Student: The target is LnrL, a linearmycin resistance ATP-binding protein from Bacillota.

Target sequence: MIELVNVNKTYNGKNKAVDNLNFSINSGEIFGFLGPNGAGKSTTIKMITGIIKADSGSIKIDGLDITENPIEVKKKIGYVPDSPDMFLRLKGIEYLNFMADVYDVTTEDRKARIDGLSKYFDMESALDDKIQSYSHGMRQKIVVMGALVHDPDVWILDEPMTGLDPKASYNLKEMMRKHADSGKTVFFSTHVLEVAEKLCDRIGIVSKGKIVFCGTINEMKQKLQEEGSSLEKMFLELIDDGDK

The starting minibinder, 70 residues long: QNFDELVFSAQRHDLDSEKVERVMQRAIDYGSSDDYREVARLFGKGNAAGLSALLDKLDVQAKIQEAAAQ

Folding the sequences together gives this model.
Amino acid sequence: MIELVNVNKTYNGKNKAVDNLNFSINSGEIFGFLGPNGAGKSTTIKMITGIIKADSGSIKIDGLDITENPIEVKKKIGYVPDSPDMFLRLKGIEYLNFMADVYDVTTEDRKARIDGLSKYFDMESALDDKIQSYSHGMRQKIVVMGALVHDPDVWILDEPMTGLDPKASYNLKEMMRKHADSGKTVFFSTHVLEVAEKLCDRIGIVSKGKIVFCGTINEMKQKLQEEGSSLEKMFLELIDDGDK
Amino acid sequence: QNFDELVFSAQRHDLDSEKVERVMQRAIDYGSSDDYREVARLFGKGNAAGLSALLDKLDVQAKIQEAAAQ
């Protein structure tokens, strides 16, 4: 469960990247943050993970305020960043063991999880190779696997489908669904309309740092049908507004 | 360089993220492959004293390499 109340962020005293953001994400659901690039998606994710601090408002993970309980909150989060900028000179297995060490995962649990994850993503033969030799898609896979080695209660992914081949993309979506169906929280950002529509239980549509819609996919479809519009038309309008 | 994953991980161990970023960058610029792996090992274990010692070693190597480049 993730909860944001009156959250704001301004960069350089001028750029209000997040403007009075209010929403919550329930356990057992996949919540998608849909919007154009620059709408505030990555800034919001970085504030939820604690990488950057909000200027005002409150953020809670499973009822714990992230500013009062930073280490305990971070134990619950698996974070997949937008870019897989990581330890390129490490072997894949060395990176996964590093992530397991960060999260205090036991030797027994990490071996079982690494074996399962590597089979699931077809990375078994790559683990003994340096990450710098990986394709972009393989680097994304190893970062996803690293975020899952501690079996997080809250899984947060920033543009996770970018650079994945079709099989890996399918497997990631299935794992996100399975994670939510097990009673855990999945939050991800995307600018791809079809991904949000087909994967999410609920969505937040964001433009210029504000939520312009928040609800279930069915609620969104019903609203658009009543207005004689489509999700594609609405998203194109958000892109046009972002040009200015 | 953007090290968002590194910052998140350092905060998880209550490590100084600026120091961790600096020792990693020094290992990239002036260290061996063994130094790079040692940074990852010390960081993963949350070993602040070990990271400080390795940073001191790498700072000396940086001064030596910069002097030799003249």

How does it sit?

Tutor: All structures and outcomes here come from a model's predictions and its scoring of the interface, not from measurement. On binder helix 1, F8 nestles among target T49, I51, K74, I77 and Y79, while D4 and R12 form salt bridges with target K46 and D104. Helices 2 and 3 cover target F87, R89 and L90, and helix 3 also reaches target F98 and D101.

Student: What about I to V at position 28 with A to E at position 40?

Tutor: This step scores far below the start, and the binder cannot be reliably placed. In helix 2, I28 bonded to target R89 through its backbone; in helix 3, A40 rested on target L90. A charge against that leucine may be costly, but neither mutation is isolated.

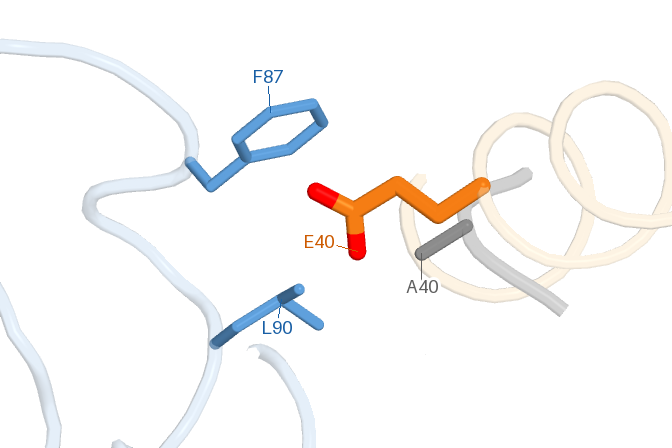
A to E at position 40 near target F87 and L90, with the old side chain gray, the new orange and the target blue. The close-ups each come from a single predicted structure, whose polar contacts are dashed; the text goes by what most predictions agree on, which may be fewer bonds.

Student: N to D at position 2, with L to M at position 6?

Tutor: The pair is inferior by the score. Binder N2, in a loop, and L6, in helix 1, only grazed target D85 and F87. The variant's placement is uncertain, so contacts offer no explanation.

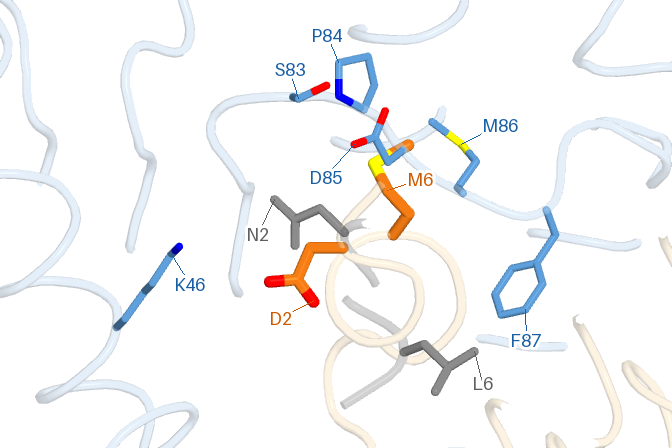
N to D at position 2 and L to M at position 6, overlaid on the earlier pose near target D85 and F87.

Student: D to Y at position 4?

Tutor: It scores below the parent, the best design so far, which is still the start. No dependable pose emerges, perhaps because tyrosine cannot keep the salt bridge to target K46.

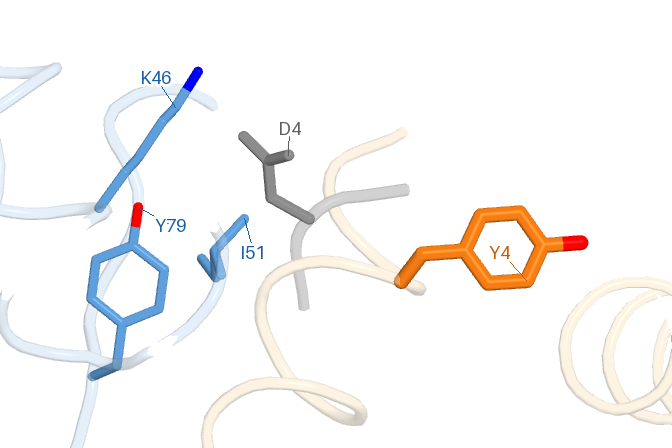
D to Y at position 4, with target K46, I51 and Y79.

Student: L to M at position 6, now with H to Y at position 13?

Tutor: Inferior by the score as well. H13, on helix 1, lay against target V102, but the new arrangement is too uncertain to interpret.

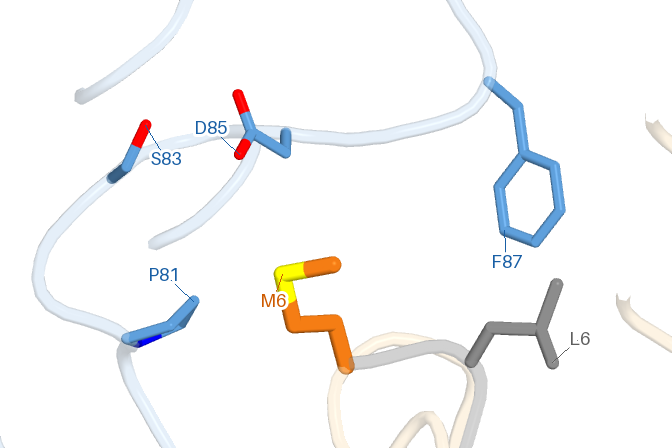
L to M at position 6, overlaid on the earlier pose near target P81 and F87.

Student: S to D at position 33?

Tutor: This scores above the start and becomes the parent. The helix 3 serine hardly reached target K130, whereas aspartate forms salt bridges with both R89 and K130. The backbones of binder A27, G31 and S32 also gain hydrogen bonds to that arginine, suggesting that the charge helps hold it in place.

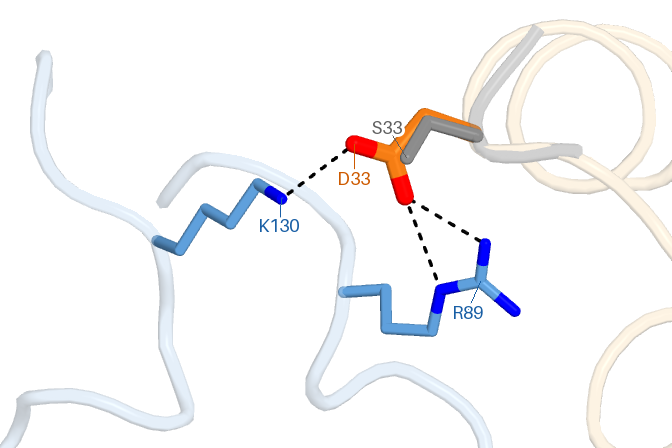
S to D at position 33, with target R89 and K130.

Student: H to Y at position 13 on its own?

Tutor: It scores below the new parent. Tyrosine keeps the contact with target V102 and adds hydrogen bonds to the backbone of target D101 and V102, so the contacts do not explain the drop.

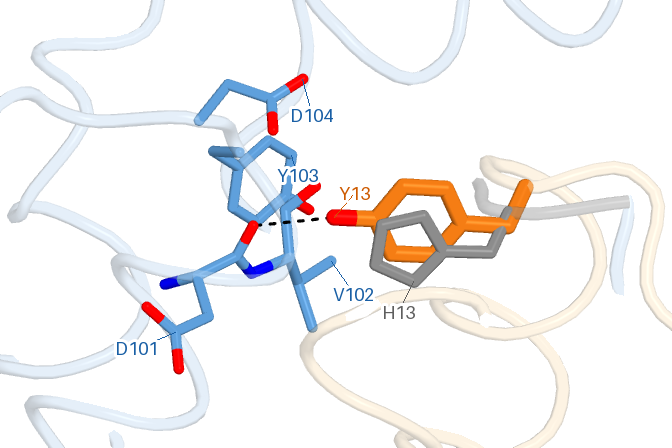
H to Y at position 13, with target D101 and V102.

Student: And D to Y at position 4 in this parent?

Tutor: The two score about level, and the parent stays. The bridge to target K46 goes, and tyrosine finds no lasting partner. That bridge seems dispensable here, possibly because binder D33 adds anchoring elsewhere.

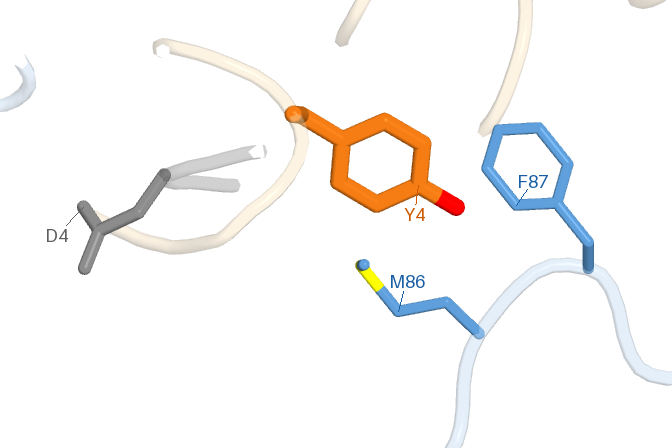
D to Y at position 4, the old binder overlaid on the new pose, with target M86 and F87.

Student: A to Q at position 27 with D to Q at position 33?

Tutor: That step is inferior by the score. Position 27, in helix 2, keeps its backbone bond to target R89. Binder Q33 still reaches target R89 and K130, but neutral hydrogen bonds replace the salt bridges, a plausible cost that this pair cannot isolate.

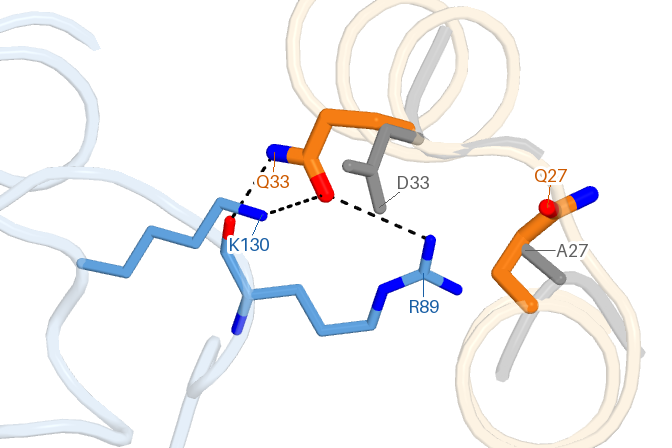
A to Q at position 27 and D to Q at position 33, with target R89 and K130.

Student: G to K at position 44?

Tutor: It falls far below the parent, with no trustworthy pose. This helix 3 glycine skimmed target F98, D101 and V102, and there is probably no room for a long side chain.

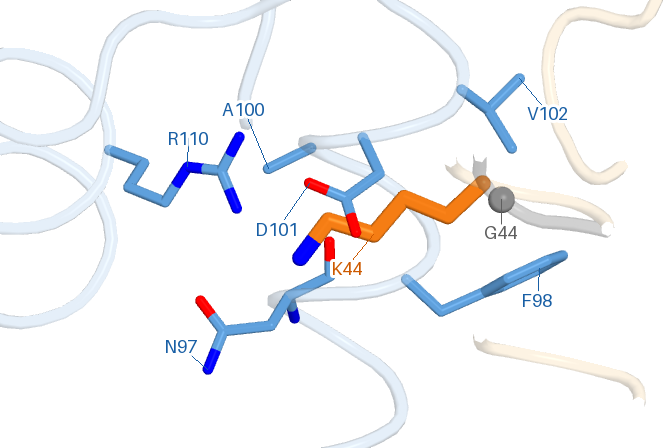
G to K at position 44, overlaid on the earlier pose near target F98, D101 and V102.

Student: D to L at position 33?

Tutor: Leucine is inferior by the score. It merely brushes target R89 and K130, losing both salt bridges, and binder S32 loses its backbone bond to the arginine. With serine and glutamine also behind, negative charge appears to be what counts.

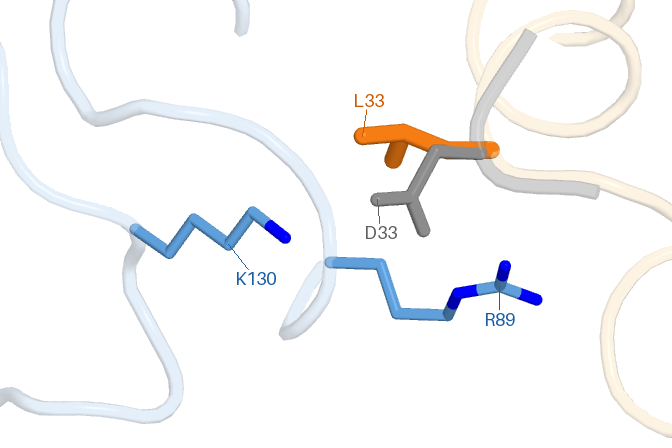
D to L at position 33, with target R89 and K130.

Student: E to L at position 5 with L to F at position 6?

Tutor: This scores far above the parent, and both helix 1 mutations carry forward. L5 gives up glutamate's hydrogen bond to target Y95 but stays against P81, while F6 touches target M86 and F87 as leucine did. Taking a charge out of a largely nonpolar patch may help, though the credit belongs to the pair.

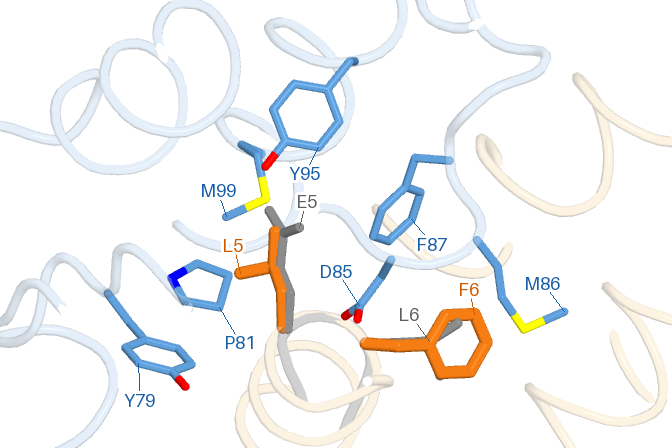
E to L at position 5 and L to F at position 6, with target P81, M86, F87 and Y95.

Student: G to D at position 44?

Tutor: It is far inferior by the score. The glycine's backbone hydrogen bond with target V102 disappears, and aspartate sits near the like charge of target D101. Repulsion may contribute, but lysine also fares badly, so crowding is the likelier shared cause.

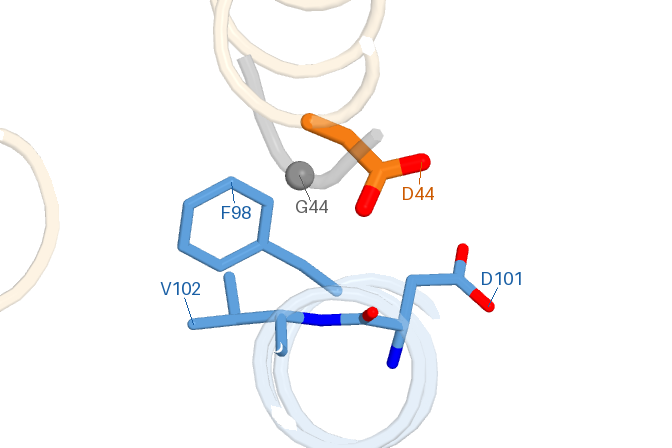
G to D at position 44, with target F98, D101 and V102.

Student: R to Y at position 37 with A to L at position 40?

Tutor: Together they score far below the parent. On helix 3, Y37 trades a salt bridge with target E94 for hydrogen bonds, and L40 reaches beyond target L90 to F87 and F98. Meanwhile binder M24 and Y36 stop packing against target F87, and binder D33 loses its bridge to target K130. The extra bulk may displace these neighbours.

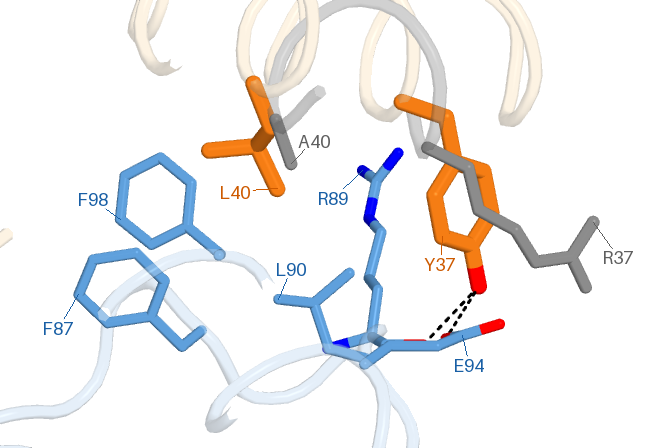
R to Y at position 37 and A to L at position 40, with target F87, L90, E94 and F98.

Student: S to Q at position 32?

Tutor: It scores below the parent. Either loop residue makes only glancing contact with target R89, leaving the cause unclear.

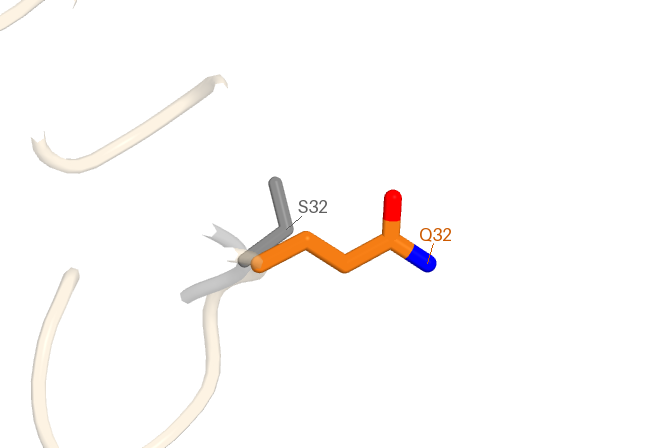
S to Q at position 32, with no target residue near enough to draw.

Student: F to V at position 43?

Tutor: Valine is superior by the score and is kept. This helix 3 position lets go of target F87 but retains F98, which binder F6 now reaches too. A smaller side chain may let the helices settle more comfortably.

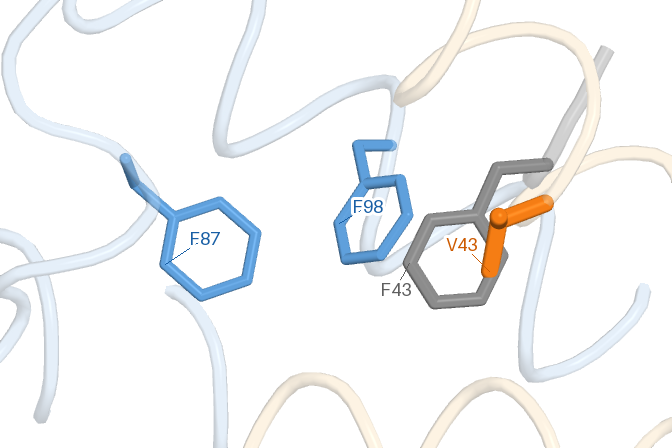
F to V at position 43, with target F87 and F98.

Student: L to H at position 5 with A to L at position 40?

Tutor: That scores far below the parent, although both residues touch more of the target. H5 adds target Y79 and M99, but puts a polar ring in a greasy pocket. L40 again spreads onto target F87 and F98, while binder Y36 loses its hold on target F87 and L88. Either mutation could be responsible.

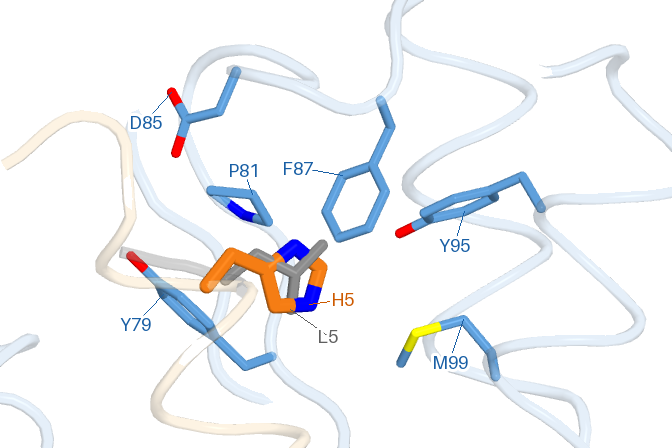
L to H at position 5, with target Y79, P81, F87, Y95 and M99.

Student: Q to F at position 11 with R to Y at position 12?

Tutor: This step is far inferior by the score. Both helix 1 rings find surface to lie on, but Q11's hydrogen bond to target K74 and R12's salt bridge to target D104 are gone. This charged edge seems to prefer polar partners.

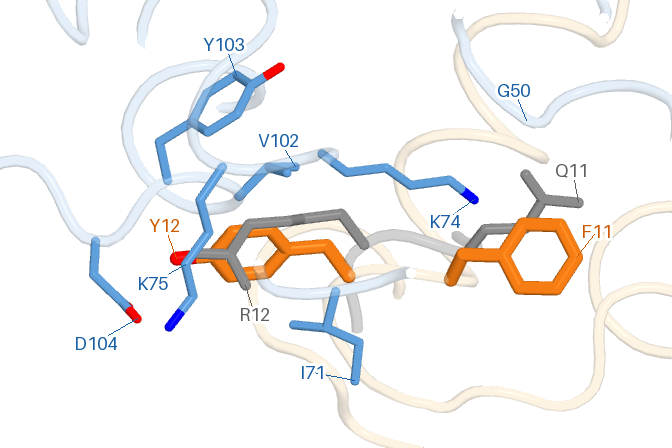
Q to F at position 11 and R to Y at position 12, with target K74, K75 and D104.

Student: L to I at position 5 with F to L at position 6?

Tutor: The pair scores above the parent and replaces it. I5 keeps target P81, F87 and Y95 and adds Y79, M86 and M99. L6 holds target F87 but releases F98, and binder N2 gains a backbone hydrogen bond with target D85. Isoleucine's shape may fill the pocket better, though its effect is not isolated.

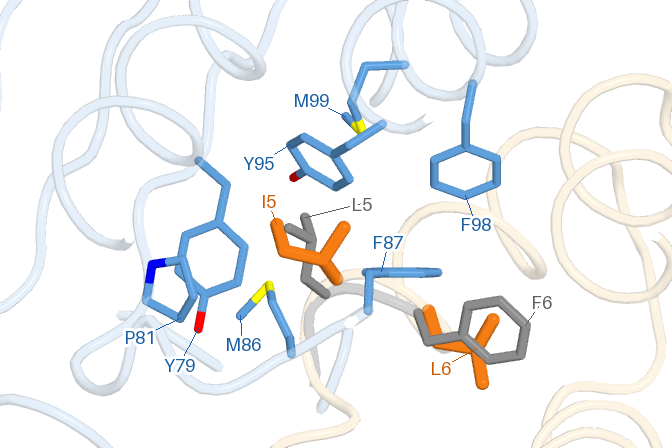
L to I at position 5 and F to L at position 6, with target Y79, M86, F87 and M99.

Student: Which design is best overall?

Tutor: That one, which scores far above the start and has a confidently predicted interface. Position 6 is leucine again, leaving E to I at position 5, S to D at position 33 and F to V at position 43.

Its sequence: QNFDILVFSAQRHDLDSEKVERVMQRAIDYGSDDDYREVARLVGKGNAAGLSALLDKLDVQAKIQEAAAQ

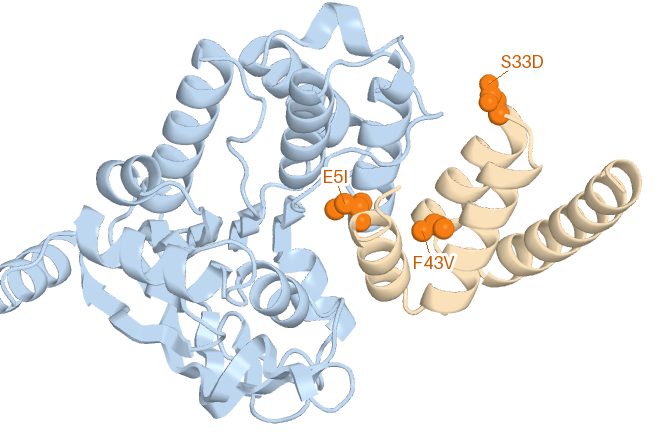
The whole final complex, target pale blue and binder pale orange, with side chains that differ from the start as orange spheres.

Student: What does this target want from a binder?

Tutor: The predictions favor an aliphatic residue at position 5, among target P81, F87 and Y95; a negative charge at 33, facing target R89 and K130; and a modest hydrophobe at 43, against target F98. Binder F8 and Y36 supply broad aromatic contacts, though neither is varied. Paired mutations suggest keeping polar Q11, positive R12 and R37, and small A40. The predictions disfavor replacing glycine at 44 with either charge, tyrosine at 13 and glutamine at 32. They also caution against bulk that gains contacts at its neighbours' expense.